# Reading a Minibinder's Interface with an STY4528 Family Protein

The starting design is a 63-residue minibinder with three helices, resting on its target mainly through the first and third. The target is an STY4528 family pathogenicity island replication protein from Enterobacteriaceae.

Target sequence: MKSDDRLLFLGNPQQSVPKRLLLARNLSPRDKFAWQLLRLHARDDGSGVFPSYNDLQGWLSDQPEGEKASRSTVSNALMMLRITRWLSLCQRLRDEQSGRITGNLYALHDAPLTHADACRMDSEYLALLTACSRHRNRRIRNIAIGLLLTLHCGSTG

Starting design: NLAYYFYEDLRKGNLGEEEFDRFLERLKKFLKSSGMSKSDIDAVIKFFIKLYRKFREELEEAQ

The two are predicted to dock like this:
């Protein structure tokens, strides 16, 4: 098995790629392609298997027939999808006997969730957003800071 | 898409206990047919129960 993670698609199955994703200014083209790779692995009924890091490294590479992308490149794209609320970590899956986490359940969305819905879906979302506001990657950090400011109804700033 | 319509109905407050129980049974059968282990299925079901209870509590507080 390539991955122990599970994926649910919680979007309209009749639409392959949302306009809001393609036109989003808070995602890079690589982030948007990562979303599409996840959508590809969900069946028409919404169920799917989360692709392995190794596969995502190959598919997200800038190098045709060349070196695969780094693990950081993959993790950064997935992180962007999570903080912008296109992807939610819904549940950590545990082995009943050991209590060890054996994988995660993710949900993929066809529009960014509201902050309230993201928190309901992912109990770790606010902690993730806060940690990302200090992330070493400048793009992740800047987007996370902006999202936190918006959370406080930043009408005045 | 079973989970998609469930989430929309849940947000709108349109889902009673009978409808939620039917959703859980359909979801169990679906995940089993997808090859998910019993323990993983149980974890997913527990998540949706928690999510449903959270929405119900919020709805009751708003009344």
């Amino acid at each position: 098995m390539k991955s122990d993670d599970r994926l649910l698609f919680l979007g309209n199955p009749q639409q392959s790629v949302p306009k809001r994703l393609l036109l989003a200014r808070n995602l890079s083209p690589r982030d948007k392609f990562a979303w599409q790779l996840l959508r590809l692995h969900a069946r028409d009924d919404g169920s799917g298997v989360f692709p392995s890091y190794n596969d995502l490294q190959g598919w997200l590479s800038d190098q045709p027939e060349g070196e695969k992308a780094s693990r950081s490149t993959v993790s950064n794209a997935l992180m962007m999808l999570r903080i912008t609320r296109w992807l939610s970590l819904c549940q950590r899956l545990r082995d009943e006997q050991s209590g060890r986490i054996t994988g995660n359940l993710y949900a993929l969305h066809d529009a960014p969730l509201t902050h309230a819905d993201a928190c309901r879906m992912d109990s770790e979302y606010l902690a993730l957003l806060t940690a990302c506001s200090r992330h070493r990657n400048r793009r992740i950090r800047n987007i996370a800071i902006g999202l936190l400011l918006t959370l406080h109804c930043g009408s005045t700033g | 898409n079973l989970a998609y319509y469930f989430y929309e109905d849940l947000r709108k407050g349109n889902l009673g206990e009978e409808e939620f129980d039917r959703f859980l049974e359909r979801l169990k059968k679906f995940l089993k047919s997808s090859g998910m282990s019993k323990s993983d299925i149980d974890a997913v079901i527990k998540f949706f129960i928690k999510l449903y209870r959270k929405f119900r509590e919020e709805l009751e507080e708003a009344q």

On binder helix 1, Tyr4 lies against the target loop from Leu10 to Asn12, while Tyr7 and Arg11 meet target Asp117. Helix 3 lays nonpolar side chains between salt bridges to target Arg6 and Arg120.

All structures here are predicted, and every verdict on binding is calculated from them rather than measured. Each mutant is built on and compared with the baseline, the best design so far. Residues belong to the binder unless marked as the target's.

## 1. Ser34Leu

Problem: What does Ser34Leu do in helix 2?

Solution: It is predicted to impair binding and is dropped. Serine only grazes target Arg43 and Ser47. Leucine may suit these polar neighbors poorly, but the mutant cannot be placed reliably, leaving the cause uncertain.

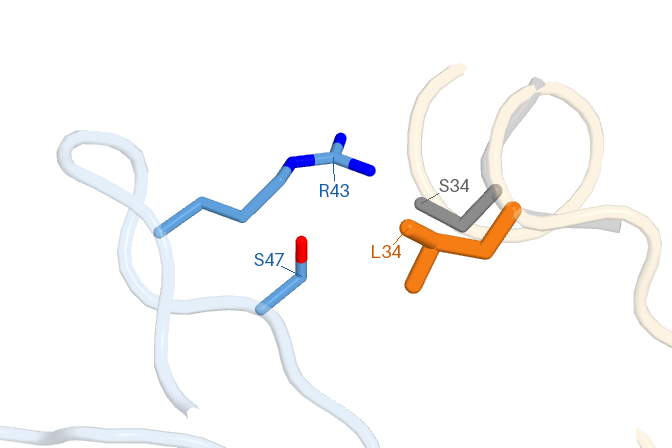
Ser34Leu overlaid on the earlier pose, with the old side chain gray, the new one orange, and target Arg43 and Ser47 blue. Only one of the repeated predictions is pictured each time, with dashes for its possible hydrogen bonds; only those that persist from model to model count as bonds in the text.

## 2. Tyr7Trp

Problem: How does helix 1 take the larger ring of Tyr7Trp?

Solution: The calculation favors it, making it the baseline. Tryptophan gives up tyrosine's hydrogen bond to target Asp117, but still rests against target Asp117 and Met121 and also reaches target Leu113. Broader nonpolar contact plausibly outweighs the lost bond.

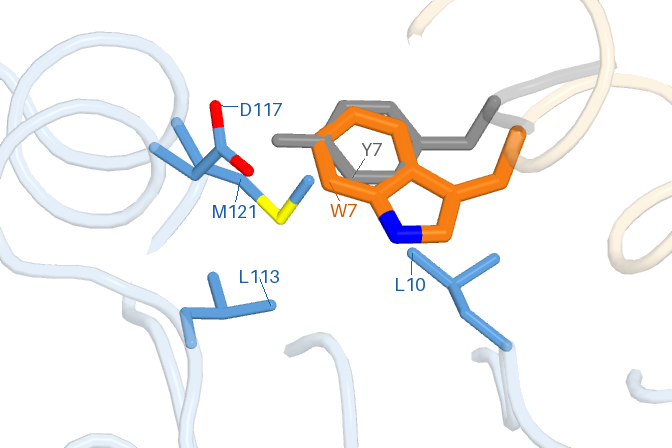
Tyr7Trp with target Leu10, Leu113, Asp117 and Met121.

## 3. Phe55Tyr

Problem: Does the hydroxyl that Phe55Tyr adds to helix 3 matter?

Solution: Predicted binding is about the same, so the baseline stands. Both rings lie against target Arg120, and tyrosine adds a hydrogen bond to target Asp117. The cost of taking the hydroxyl out of water may offset that bond.

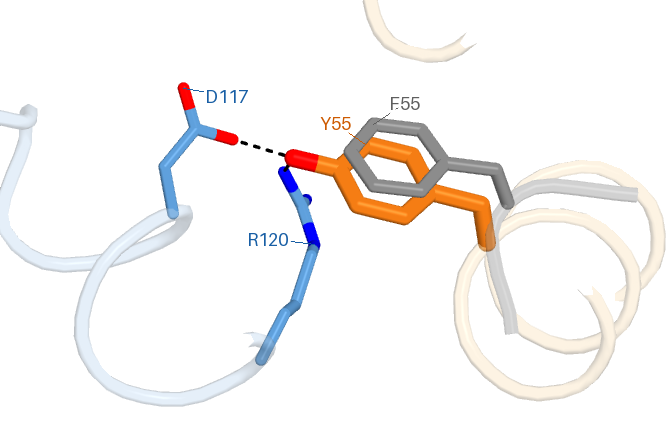
Phe55Tyr with target Asp117 and Arg120.

## 4. Phe30His and Ser34Trp

Problem: What happens when helix 2 receives Phe30His and Ser34Trp together?

Solution: The calculation shows no clear preference, and neither is kept. Histidine largely loses phenylalanine's contact with target Asp45, while tryptophan gains contact with target Arg43 and Gly48. The effects may cancel, or both may be small.

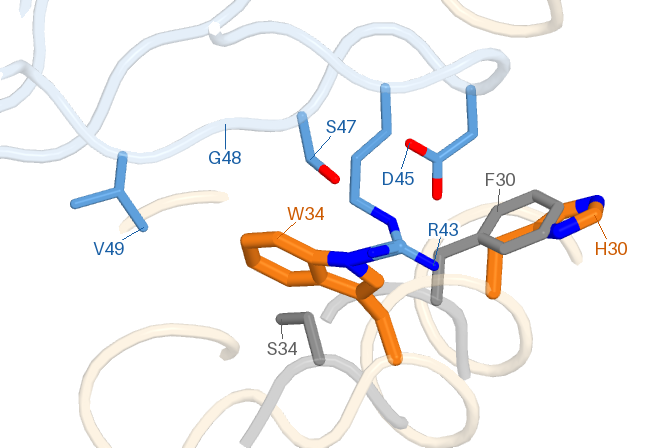
Phe30His and Ser34Trp with target Arg43, Asp45 and Gly48.

## 5. Tyr5Asp and Phe47Leu

Problem: How do Tyr5Asp in helix 1 and Phe47Leu in helix 3 fare?

Solution: The pair is predicted to stabilize the complex and joins the baseline. Position 5 has no lasting target contact either way, and leucine touches target Cys90 and Met121 as phenylalanine does. Elsewhere, Trp7 gains target Leu10 and Arg11 forms a salt bridge with target Asp117, while Phe48 leaves target Leu8. Helix 1 may settle better, but neither mutation can be credited alone.

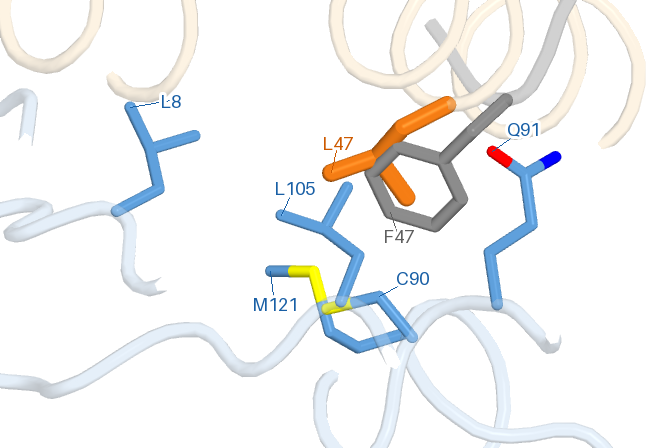
Phe47Leu with target Leu8, Cys90 and Met121.

## 6. Asp40Val

Problem: What follows when Asp40Val removes a charge from helix 3?

Solution: It is predicted to impair binding severely, so aspartate stays. Valine still touches target Arg6 but cannot form aspartate's salt bridge with it, and Trp7 loses target Leu10. Charge pairing appears to matter here beyond simple contact.

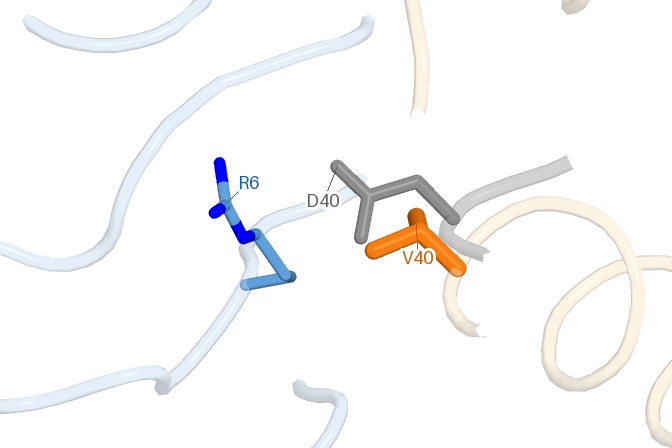
Asp40Val with target Arg6.

## 7. Lys50Ile

Problem: How does helix 3 respond to Lys50Ile?

Solution: Computed stability hardly changes, and lysine is retained. Its hydrogen bonds to the backbone of target Cys90 and Met121 give way to isoleucine's contact with target Gln91. The binder shifts, bringing Tyr4 against target Pro13 and Leu47 against target Leu8, which may compensate.

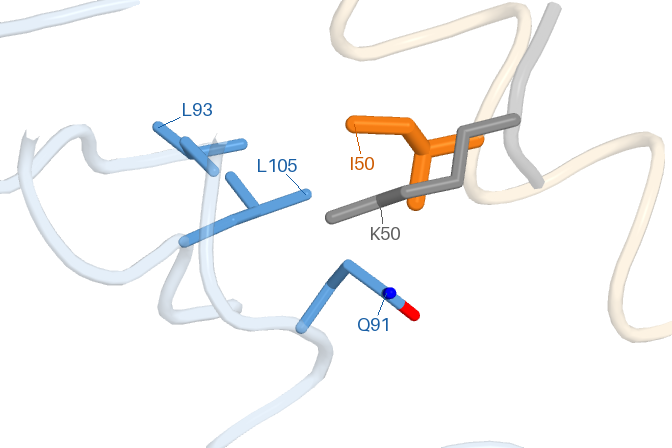
Lys50Ile with target Gln91, Leu93 and Leu105, the old binder overlaid on the new pose.

## 8. Leu47Ala

Problem: What does the smaller side chain of Leu47Ala do in helix 3?

Solution: The calculation strongly disfavors it, and leucine remains. Leucine rests against target Cys90 and Met121, whereas the alanine mutant has no dependable modelled position. A methyl group is probably too short to cover this nonpolar patch.

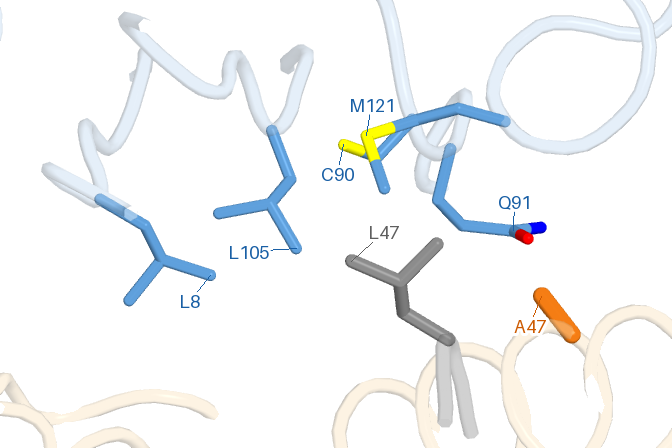
Leu47Ala with target Leu8, Cys90 and Met121.

## 9. Lys46Thr

Problem: One position earlier, what is the effect of Lys46Thr?

Solution: This mutation is predicted to destabilize the complex and is discarded. Both residues touch target Gln91, so the contacts offer no explanation. Threonine's lower preference for helices is one possibility.

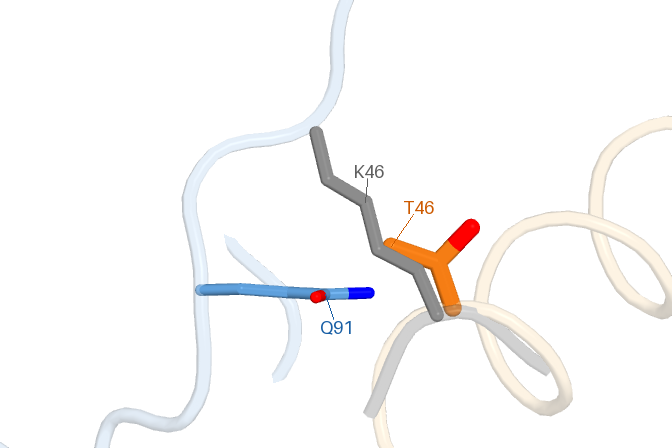
Lys46Thr with target Gln91.

## 10. Ser34Arg and Phe55Tyr

Problem: What comes of combining Ser34Arg in helix 2 with Phe55Tyr in helix 3?

Solution: Together they are predicted to improve binding, and both carry forward. Arginine replaces serine's hydrogen bond to target Asp45 with packing and a salt bridge. Tyrosine keeps the ring contact with target Arg120 and adds hydrogen bonds to target Asp117 and Arg120. Phe55Tyr alone is neutral in mutant 3, which hints at a role for arginine, but the baseline has since changed.

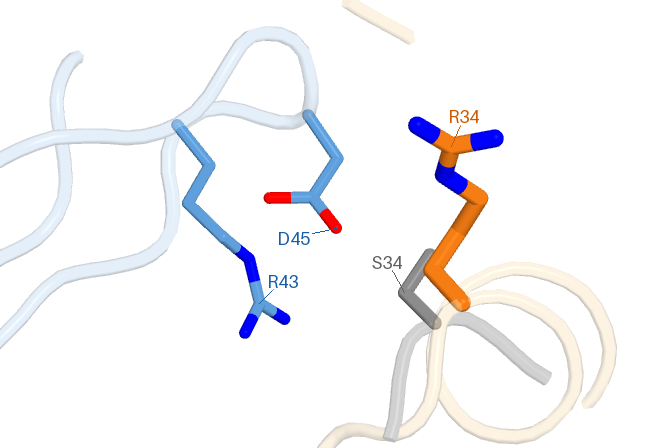
Ser34Arg with target Arg43 and Asp45.

## 11. Asn1Gly and Met36Leu

Problem: Do the loop mutations Asn1Gly and Met36Leu shift the balance?

Solution: Predicted binding stays level, and neither is adopted. Glycine loses asparagine's hydrogen bonds to the backbone of target Phe9 and Gly11, while leucine preserves methionine's contact with target Ser47. New contacts, Leu31 with target Asp45 and Lys38 with target Glu96, may make up the difference.

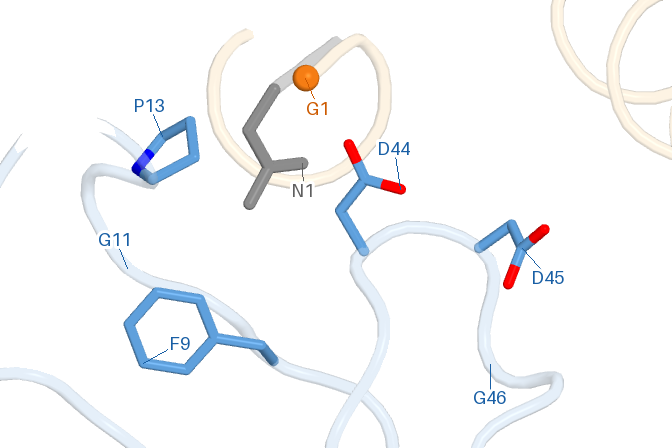
Asn1Gly with target Phe9, Gly11, Pro13 and Asp44.

## 12. Lys54Gly

Problem: How does the design fare with Lys54Gly in helix 3?

Solution: The mutant is disfavored by the calculation and set aside. Lysine lies along target Arg120, which glycine scarcely reaches, and Tyr4 and Trp7 both lose target Leu10. Despite the like charges, lysine's hydrocarbon stem may provide useful packing, and glycine may also loosen the helix.

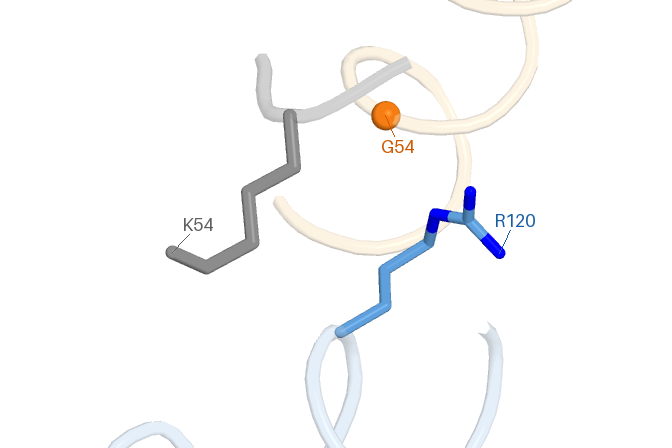
Lys54Gly with target Arg120.

## 13. Ala3Leu

Problem: What does the added bulk of Ala3Leu do in helix 1?

Solution: It is predicted to stabilize the complex and enters the baseline. Alanine only brushes target Leu8 and Leu10, whereas leucine sits against target Gly46. Its reach may outweigh the loss of Asn1's hydrogen bonds to the target backbone and Arg11's salt bridge with target Asp117.

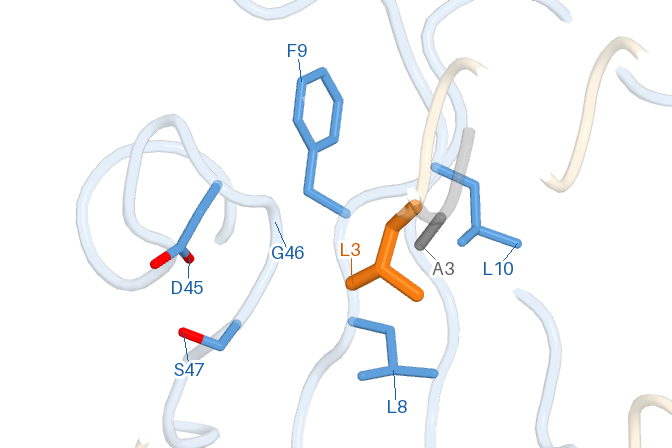
Ala3Leu with target Leu8, Leu10 and Gly46.

## 14. Phe30Asn

Problem: What if Phe30Asn exchanges a ring in helix 2 for a small amide?

Solution: Binding is predicted to improve, giving a new baseline. Phenylalanine touches target Asp45, but asparagine makes no persistent contact, so the benefit is probably indirect. Arg11 regains its salt bridge with target Asp117, and Met36 settles against target Asp45 and Ser47. Arg34 loses its bridge to target Asp45 but escapes the like charge of target Arg43.

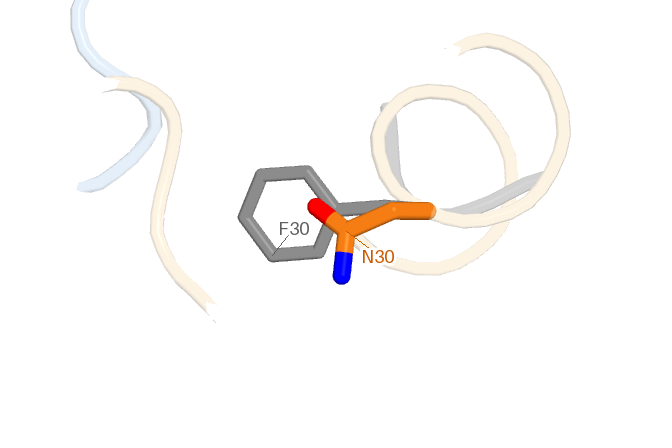
Phe30Asn, the old binder overlaid on the new pose, with no target residue near enough to draw.

## 15. Lys54Gly

Problem: How does Lys54Gly behave on this baseline?

Solution: Again it is predicted to impair binding, and lysine stays. Contact with target Arg120 fades, and Asp40 loses a salt bridge with target Arg43. The same result on two baselines strengthens the case for a side chain here.

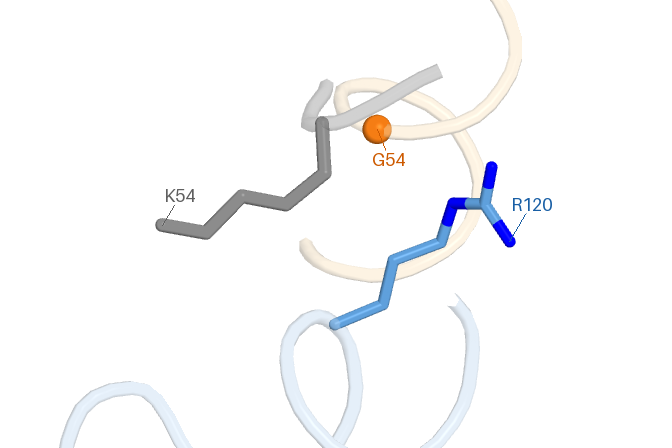
Lys54Gly beside target Arg120.

## 16. Leu3Gly and Tyr55Leu

Problem: What results from Leu3Gly in helix 1 with Tyr55Leu in helix 3?

Solution: They are predicted to destabilize the complex greatly, and both are dropped. Glycine nearly loses Leu3's contact with target Leu10. Leu55 still meets target Arg120 but lacks tyrosine's hydrogen bond to target Asp117. Either loss, or glycine's flexibility, could be responsible.

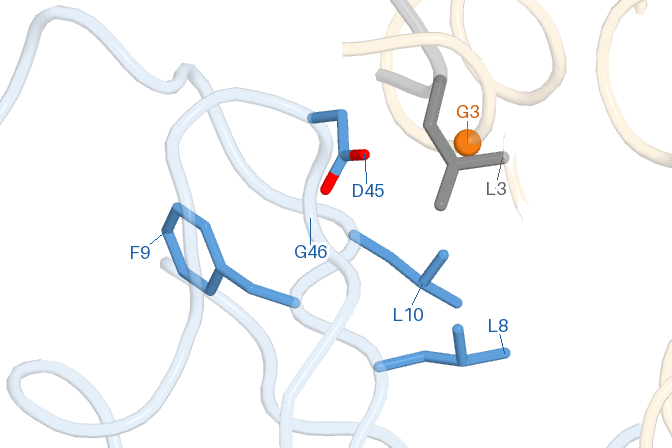
Leu3Gly with target Leu8, Leu10 and Gly46.

## 17. Met36Leu and Lys46Glu

Problem: How does Met36Leu in the loop combine with Lys46Glu, a charge reversal in helix 3?

Solution: The calculation disfavors the pair, so the baseline holds. Leucine keeps methionine's contact with target Ser47 but loses target Asp45, and glutamate retains little of lysine's contact with target Gln91. Asp40 also loses its bridge to target Arg43. This mutant cannot separate the two effects.

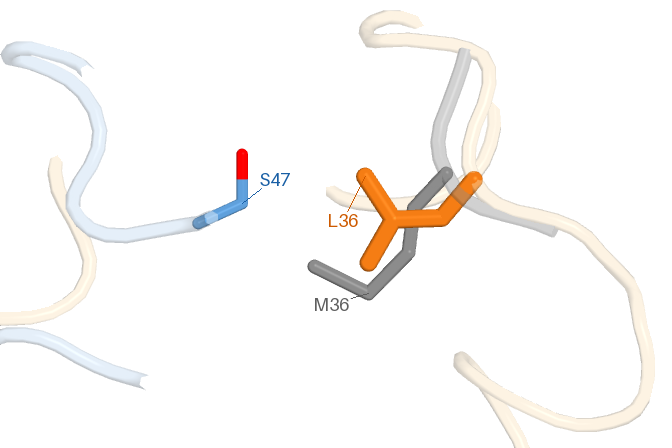
Met36Leu with target Ser47, the old binder overlaid on the new pose.

## 18. Asp40Thr and Val44Trp

Problem: What do Asp40Thr and Val44Trp do on neighboring turns of helix 3?

Solution: They are predicted to impair binding sharply and are not kept. Threonine touches target Arg6 but lacks aspartate's salt bridges to target Arg6 and Arg43. Tryptophan keeps valine's contact with target Leu8 and adds target Leu105, and the binder shifts. The lost charge is a likely cause, given mutant 6, though tryptophan's bulk may contribute.

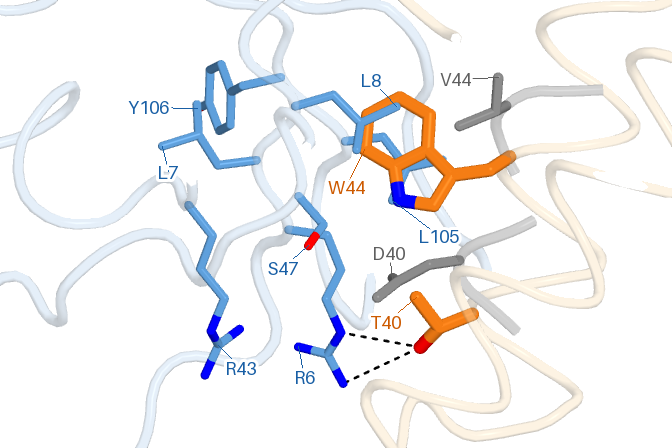
Asp40Thr and Val44Trp with target Arg6, Leu8, Arg43 and Leu105.

## 19. Met36Leu

Problem: What does the loop mutation Met36Leu do alone?

Solution: It is disfavored by the calculation, and methionine remains. Leucine again keeps target Ser47 but loses target Asp45, and Ser39 loses its hydrogen bonds to target Arg6. This mutation could therefore explain mutant 17 without Lys46Glu. Methionine's flexible reach seems useful once it meets target Asp45, a contact absent from the baseline of the neutral mutant 11.

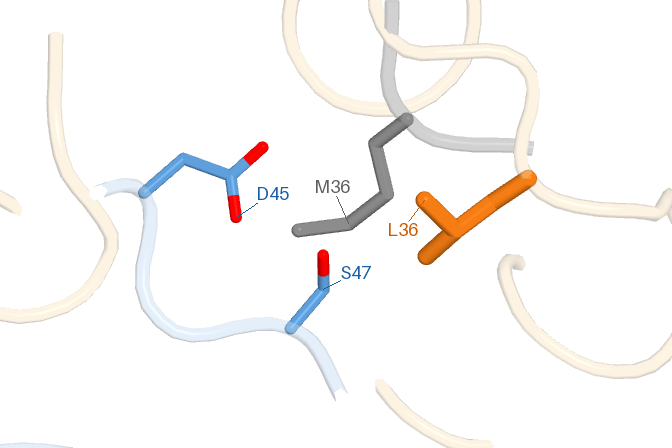
Met36Leu with target Asp45 and Ser47.

## What this target wants

The best design overall is mutant 14, carrying Ala3Leu, Tyr5Asp, Tyr7Trp, Phe30Asn, Ser34Arg, Phe47Leu and Phe55Tyr. It is predicted to bind far better than the start, and its interface is modelled with confidence.

Final design: NLLYDFWEDLRKGNLGEEEFDRFLERLKKNLKSRGMSKSDIDAVIKLFIKLYRKYREELEEAQ

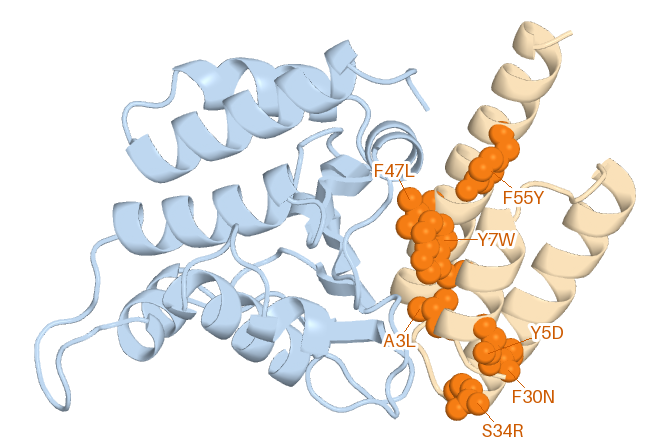
The final complex, with the target pale blue, the binder pale orange and side chains that differ from the start as orange spheres.

On helix 1, the predictions favor substantial hydrophobic side chains: Leu3, Tyr4 and Trp7 gather around target Leu10, with Trp7 extending to target Met121. Along helix 3, they favor an acid at position 40 for target Arg6 and Arg43, and a nonpolar residue of about leucine's size at 47 for target Cys90. Leu51, Lys54, Tyr55 and Glu58 surround target Arg120, while Tyr55 and Arg11 give target Asp117 polar partners.

Elsewhere, the calculation prefers methionine at 36, lysine at 46 and asparagine over phenylalanine at 30. The case for Asp5 and Arg34 is less certain, since each arrives with a partner mutation and neither has a steady final contact. The predictions argue against removing the charge at 40, shrinking 47 to alanine, placing glycine at 54 or putting leucine at 34.